Our target is a SnoaL-like polyketide cyclase from the Terrabacteria group.

Here is its sequence: MKQRVTQMRPLMSDLNFSIEVGPIVDGDLVVVRWAATGHYGGGVPGAAAPGGTAVLFHGTDLLRVADHLIVEYWLNADSLSLMTQLQVGAG

And here is the starting nanobody: QLQLVESGGGLVQAGGSMRLSCAASGSISNKYMGWHRQAPGKQRELVAAILGDIPLYDDSVKGRFTISRDNTKNTVYLQMNSLKVEDTAVYYCARLGPLGGFYPDYWGQGTQVTVSS

Backbone model:
Amino acid sequence: MKQRVTQMRPLMSDLNFSIEVGPIVDGDLVVVRWAATGHYGGGVPGAAAPGGTAVLFHGTDLLRVADHLIVEYWLNADSLSLMTQLQVGAG
Amino acid sequence: QLQLVESGGGLVQAGGSMRLSCAASGSISNKYMGWHRQAPGKQRELVAAILGDIPLYDDSVKGRFTISRDNTKNTVYLQMNSLKVEDTAVYYCARLGPLGGFYPDYWGQGTQVTVSS
């Protein structure tokens, strides 16, 4: 359950997450669309944005829940939007 | 600046019940919230989370603990029933971030729960 997202936290010290849509429940699935705000702390390879650049990006948590336990978890984050804001690949 | 203040901890006999409260200085209605605990010599662990109105539990507390929230009072609760000595820990209220697999992005200062045999 603790995979795929750990490296984002060291890069943005003041992340603030909010539910935008949901929770939506259908059967054993729970879906939440969220927004995250924060300020870039540096360290993303290829990023031209300075430290302190404000960011806003979105993602979706999709969970399978059995008996109030998380049994599967998928995270999709709008990484392209975030990388664009950090000016990754900007010449 | 968000502040989270836990209360309700103390000494309780095994088999007993206790309710923890977490008062937030601002709105929590659109946040993931949760409770972690840290027993002596152990790592801090998530015991319950509430995603909007959806409660989730660690297997060690399922059926015994209930997380709830009152958004009009900006308060999160943890009702703990059938307490065991191994539930002894400092309990922390947290605002959770989804990117870290419910990793807290903000912590309270904690409240001690001690369960005596």

Every structure and binding effect we discuss is a computed prediction, and nothing has been measured.

We begin with Gly52→Leu in the binder's CDR2, numbering sequentially along each chain. Each mutant is made from the best design so far, which we call the template, and for now that is the starting nanobody. Gly52 just grazes the target's Ile19 and Pro23. The mutant's predicted affinity falls sharply, and we keep the glycine. No reliable bound structure emerges, so we have no new contacts to inspect. Probably the loop lies too close to the target here to admit a leucine side chain.

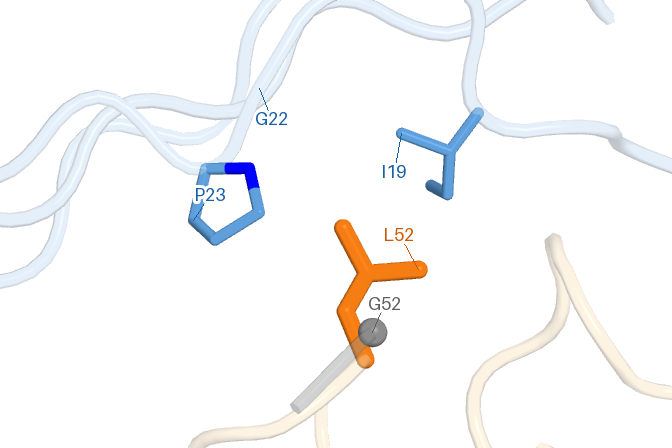
Gly52→Leu with target Ile19, Gly22 and Pro23, the old residue in gray, the new one in orange and the target's in blue. The close-ups each come from a single predicted structure, whose polar contacts are dashed; the text counts only contacts that most of the models share.

Next comes Leu96→Trp in CDR3, where the leucine has no lasting contact with the target. This replacement is a large predicted loss for binding. Again the binder cannot be placed with confidence. Contacts do not explain this, though a bulky indole might disturb the shape of CDR3 itself.

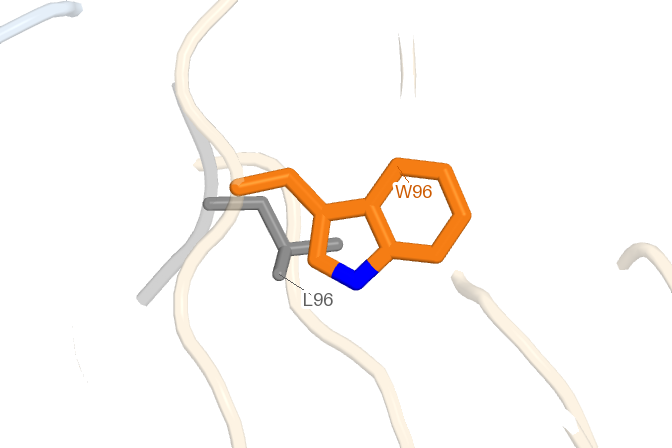
Leu96→Trp, with no target residue near enough to be drawn.

Now take Tyr32→Gln in CDR1. The tyrosine rests against the target's Ile19, Val32 and Asp61, and hydrogen-bonds to that aspartate. When we examine predicted binding, the result is a loss relative to the template. Glutamine keeps only the contact with Ile19. The binder's Asp105 picks up target Phe17, but its Leu51, Pro98 and Leu99 each give something up. A flexible polar amide is likely a poor cover for this largely nonpolar patch.

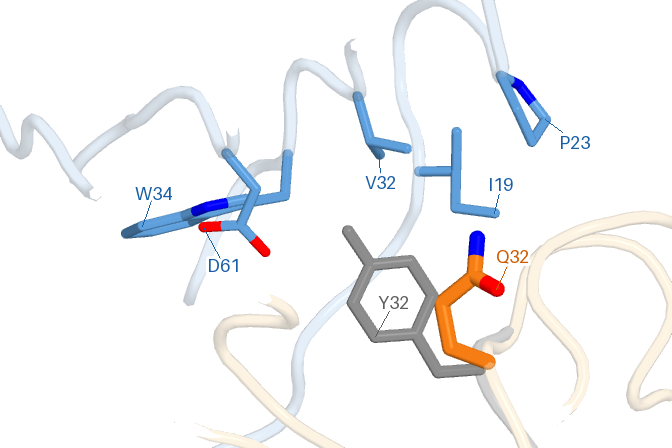
Tyr32→Gln with target Ile19, Val32, Trp34 and Asp61.

In Tyr103→Trp, we enlarge a CDR3 ring that lies against the target's Arg9. By the model's reckoning, this mutant binds about as well as the template, which stays as it is. The tryptophan leans on target Val5 instead, apparently exchanging one contact for another of similar worth.

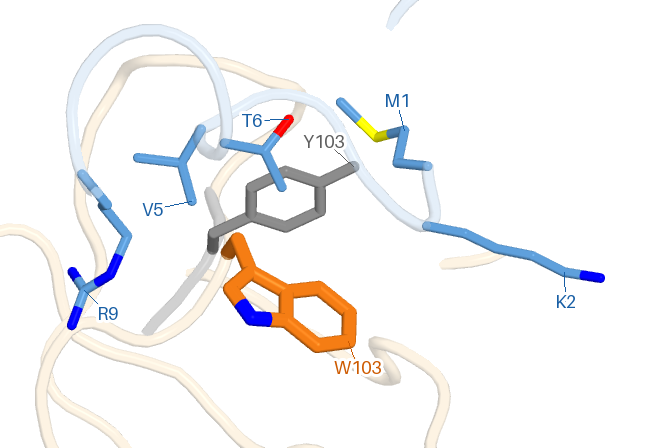
Tyr103→Trp with target Val5, Thr6 and Arg9.

One position along is Pro104→Tyr, where the proline's backbone hydrogen-bonds to target Arg9. In summary, the prediction is a neutral change, and we do not carry it forward. The tyrosine meets target Val5 and the binder shifts. Its Leu99 leaves target Phe17 and Trp34 and takes over from Pro98 a backbone hydrogen bond to target Tyr73. The gains and losses seem to cancel.

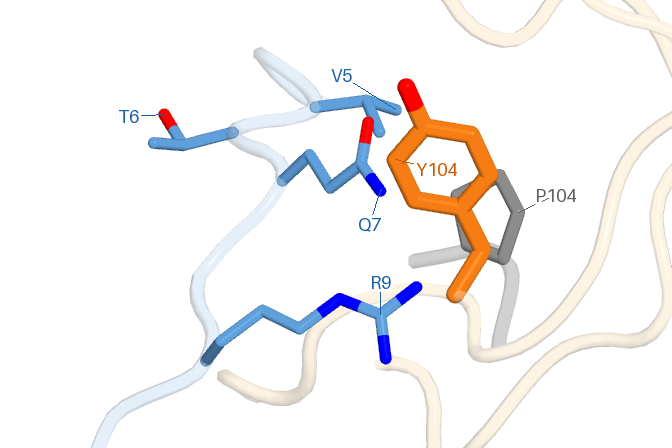
Pro104→Tyr with target Val5, Thr6, Gln7 and Arg9.

With Tyr32→Ile, we return to the ring that covers target Ile19 and Val32 and bonds to Asp61. Predicted affinity is roughly maintained, and the template keeps its tyrosine. Like glutamine, isoleucine touches only Ile19 and makes no hydrogen bond to Asp61, so that bond looks dispensable. Since glutamine fares worse with the same partner, nonpolar character is probably what counts at this position.

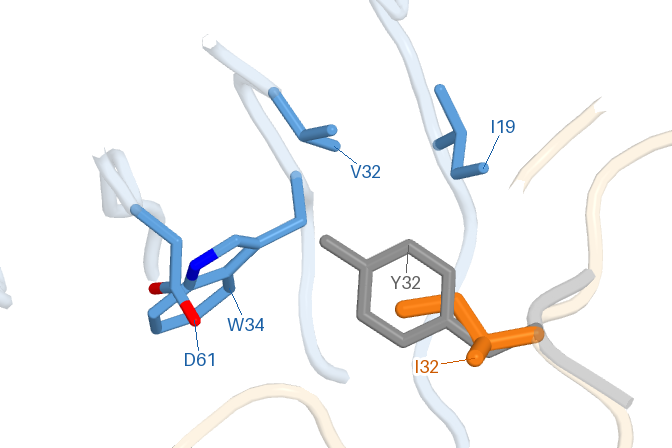
Tyr32→Ile with target Ile19, Val32, Trp34 and Asp61.

Next door, Lys31→Glu reverses a charge in CDR1. The lysine hydrogen-bonds to a target strand, at Asn16, Ser18 and the backbone of Phe17. The replacement is a heavy loss for computed binding. The mutant yields no trustworthy complex. Lysine's ammonium group donates hydrogen bonds, whereas a carboxylate accepts them, so glutamate presumably cannot serve the same partners.

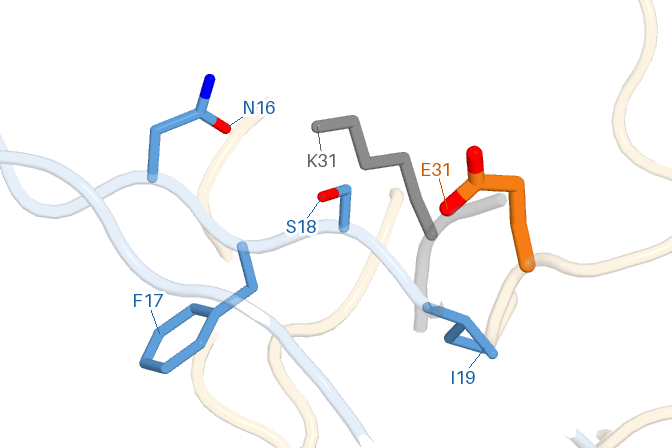
Lys31→Glu with target Asn16, Phe17, Ser18 and Ile19.

At the base of CDR3, Arg95→Ser shortens a side chain that only brushes target Leu15 and Asn16. We look at modelled binding and find near parity with the template, so arginine stays. Serine makes no persistent contact, and the binder's Lys31 loses its bond to target Ser18. Neither that particular bond nor the arginine appears to contribute much.

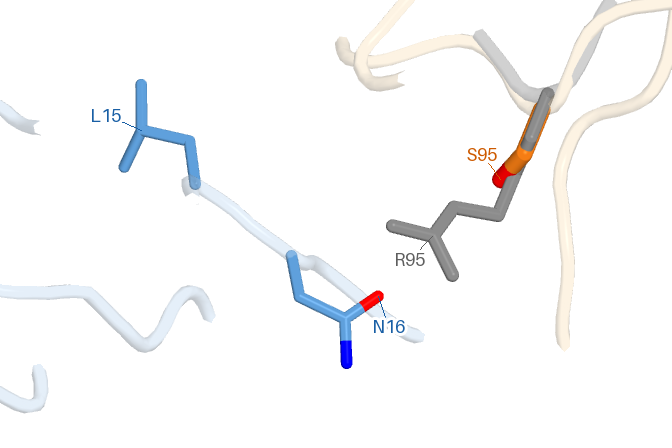
Arg95→Ser with target Leu15 and Asn16.

Now consider Leu99→Ile, in the middle of CDR3. The leucine sits among the target's Val5, Met8, Phe17, Trp34, Phe57 and Leu75. By the model's reckoning, this mutant is a stronger binder, and it becomes the template. Isoleucine occupies a different spot, against target Asp61, Leu63, Ile70 and Tyr73, with its backbone hydrogen-bonded to Asp61. In exchange, the binder's Pro98, Phe102 and Tyr103 lose their respective links to target Tyr73, Leu63 and Arg9. The two side chains are isomers, so size cannot be the explanation. Branching closer to the backbone may favor a loop shape that seats better on the target's strands.

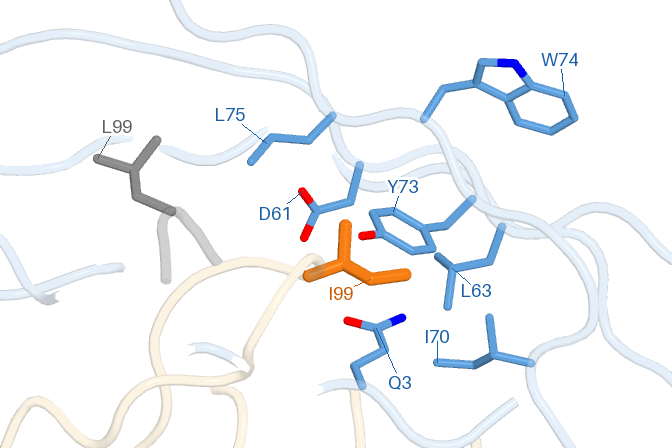
Leu99→Ile, the old binder laid onto the new pose, with target Asp61, Leu63, Ile70 and Tyr73.

With Ile99 in place, we try Lys31→Tyr, replacing the lysine that bonds to target Asn16, Phe17 and Ser18. The predicted outcome, in short, is a major setback. No dependable binding geometry is found. Tyrosine is uncharged, so glutamate's negative charge cannot be the whole story at this position. Both results suggest that the strand needs lysine's slender reach and its charged, hydrogen-donating tip.

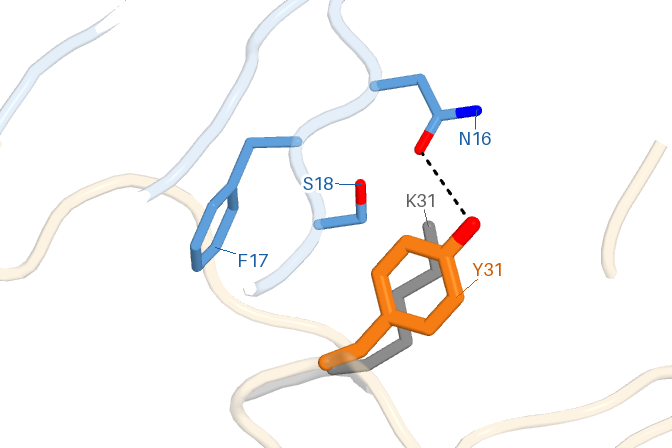
Lys31→Tyr with target Asn16, Phe17 and Ser18.

Phe102→Lys changes a CDR3 residue that rests on the target's Ile70. The mutant's expected affinity decreases. Lysine merely skims target Val5, the binder moves, and its Ile99 no longer presses against target Asp61. The likely reason is that a charged side chain cannot stand in for the ring on a hydrophobic surface.

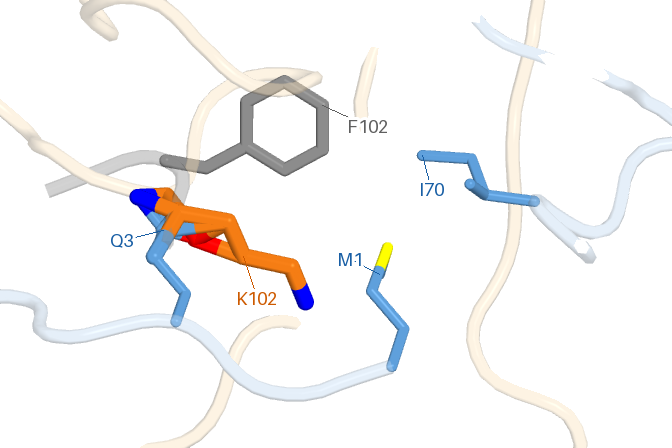
Phe102→Lys with target Met1, Gln3 and Ile70.

In the same loop we have Gly97→Val, where the glycine makes only glancing contact with target Phe17. This is a large loss for predicted binding. Valine does settle against Phe17, while the binder's Pro98 regains its bond to target Tyr73 and Ile99 reaches target Trp34. But Ile99 loses both its hydrogen bond and its packing at target Asp61, and the binder's Tyr32 stops packing there too. Glycine probably permits the loop shape that seats Ile99. Notice that a replacement can add contacts locally while undoing others along the loop.

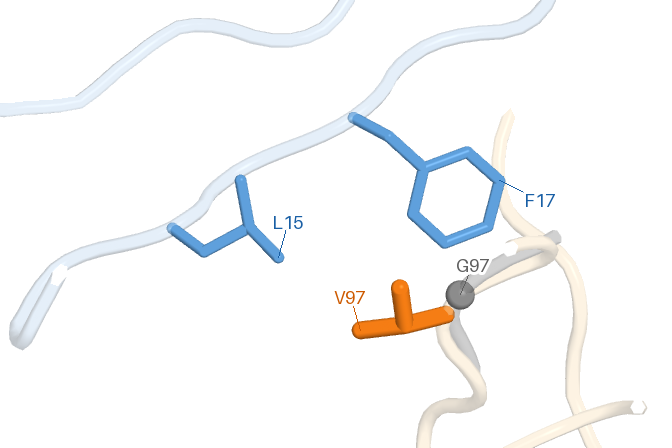
Gly97→Val with target Leu15 and Phe17.

Arg95→Gln revisits the arginine lying at the fringe of target Leu15 and Asn16. Examining computed binding, we find it about level with the template, which we retain. Glutamine hydrogen-bonds to Asn16 and the binder repositions. Its Phe102 gains target Arg4 and its Tyr103 gains target Phe17 and Phe57, while Leu51 and Ile99 lose packing. This looks like an even trade, and together with serine it suggests a tolerant position.

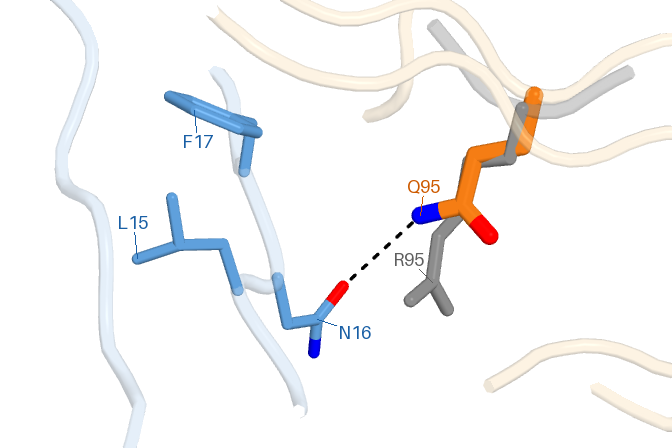
Arg95→Gln with target Leu15, Asn16 and Phe17.

We turn to Tyr103→Asn. In the current template, this tyrosine has no stable partner on the target. The model reckons the mutant a stronger binder, so Asn103 joins Ile99 in the template. Asparagine tucks against target Thr6, and the binder's Pro98 now reaches target Leu75. Exchanging an idle ring for a small polar side chain may let CDR3 settle more closely.

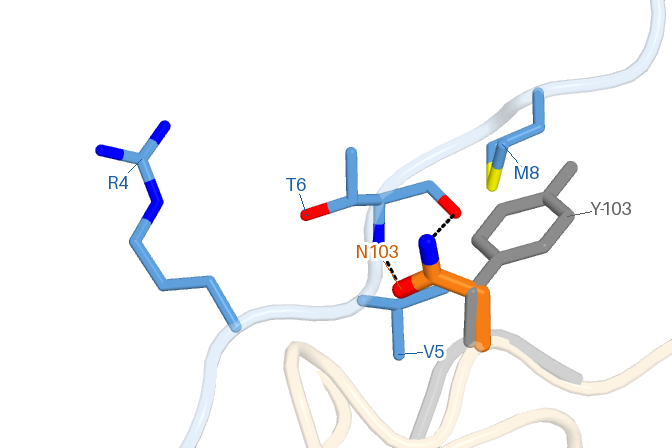
Tyr103→Asn with target Arg4, Val5, Thr6 and Met8.

Further along CDR3, Asp105→Ala removes a carboxylate that lightly touches target Leu15, Asn16 and Phe17. The summary here is a severe predicted setback. Alanine retains only a faint contact with Leu15, and the binder's Pro98 comes away from target Leu75. Those changes hardly account for so large an effect. The aspartate may help organize the loop or nearby positive side chains, but that is conjecture.

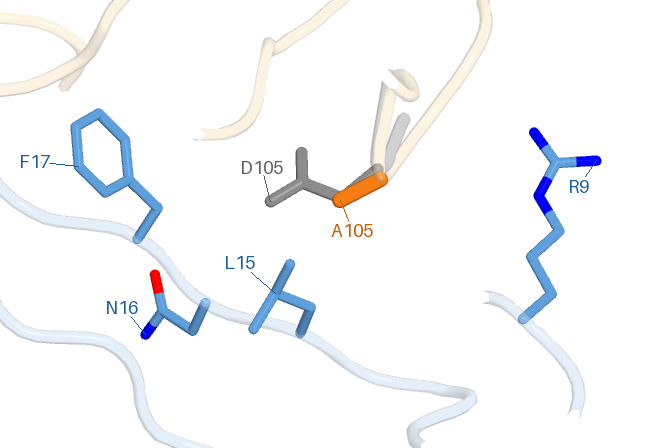
Asp105→Ala with target Arg9, Leu15, Asn16 and Phe17.

In Phe102→Met, the ring we replace now lies against both Met1 and Ile70 of the target. Modelled affinity goes down. Methionine scarcely reaches Ile70 and loses Met1. Since lysine also falls short here, and methionine does so despite being hydrophobic, the broad, rigid shape of the ring probably matters.

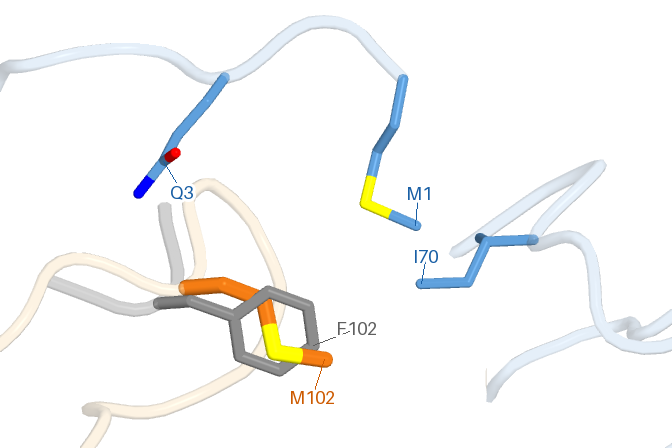
Phe102→Met with target Met1, Gln3 and Ile70.

Ile99→Leu restores the original residue, this time alongside Asn103. The isoleucine contacts target Asp61, Leu63 and Tyr73, with its backbone bonded to Asp61. The replacement is a large predicted loss for binding, and isoleucine stays. Leucine touches only target Leu75, which the binder's Pro98 now leaves, and it does not recover the hydrophobic cluster it occupied at the start. So what position 99 can reach seems to depend on position 103, and we should not assume that Asn103 would help on its own.

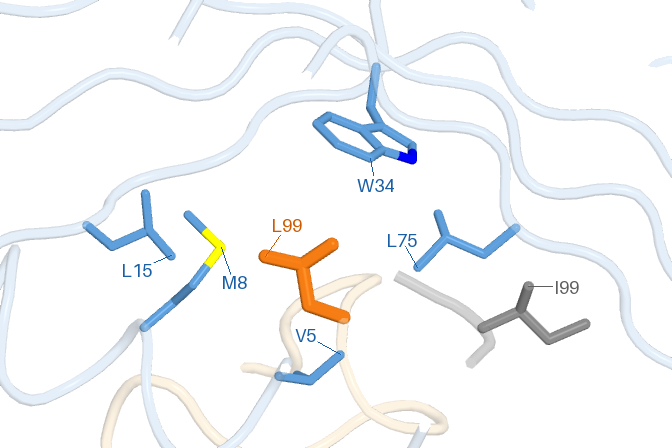
Ile99→Leu, the old binder laid onto the new pose, with target Val5, Met8, Trp34 and Leu75.

The best design overall therefore carries Leu99→Ile and Tyr103→Asn. It is predicted to bind far better than the starting nanobody, and its interface is modelled with confidence.

Here is its sequence: QLQLVESGGGLVQAGGSMRLSCAASGSISNKYMGWHRQAPGKQRELVAAILGDIPLYDDSVKGRFTISRDNTKNTVYLQMNSLKVEDTAVYYCARLGPIGGFNPDYWGQGTQVTVSS

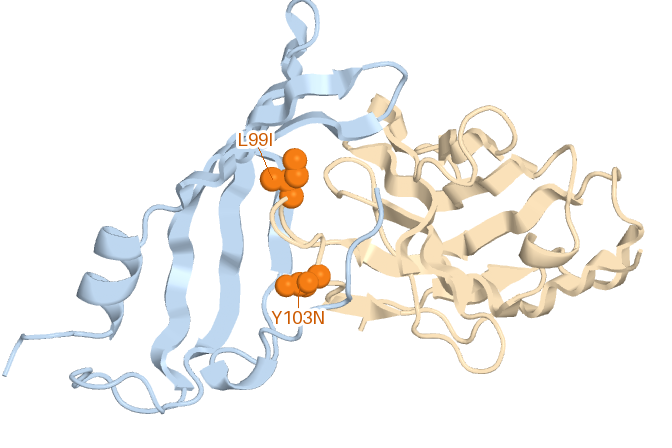
The whole final complex, with the target in pale blue, the binder in pale orange and the side chains that differ from the start as orange spheres.

So what does this target want from a binder? Along its strand from Asn16 to Ile19, the predictions favor hydrogen bonds from CDR1, with Asn30 pairing backbone to backbone and a lysine at position 31. Beside them, they favor a largely nonpolar side chain at 32, where tyrosine and isoleucine do about equally well.

In CDR2, Leu51, Ile54 and Leu56 cover a hydrophobic surface that includes target Val25, Val30, Leu63 and Val65. The backbones of the binder's Pro55 and Tyr57 bond to target His68, its Asp58 holds the target's N-terminus, and framework Lys62 forms a salt bridge with target Asp67. None of these binder residues is varied here, so their importance is inferred from the structure alone.

In CDR3, the predictions favor isoleucine at 99, seated on target Asp61, Leu63 and Tyr73, with the neighboring Pro98 against target Phe17, Trp34 and Leu75. They also favor an aromatic ring at 102 over target Ile70 and, in the company of Ile99, a small polar asparagine at 103. Binder positions 95 and 104 tolerate the replacements tried.

Finally, the predictions argue against adding bulk at the binder's Gly52, Leu96 or Gly97, against glutamine at 32, and against giving up Lys31, Phe102 or Asp105. Several of those residues hardly meet the target, so do not take a lack of contacts to mean that a position is free to change.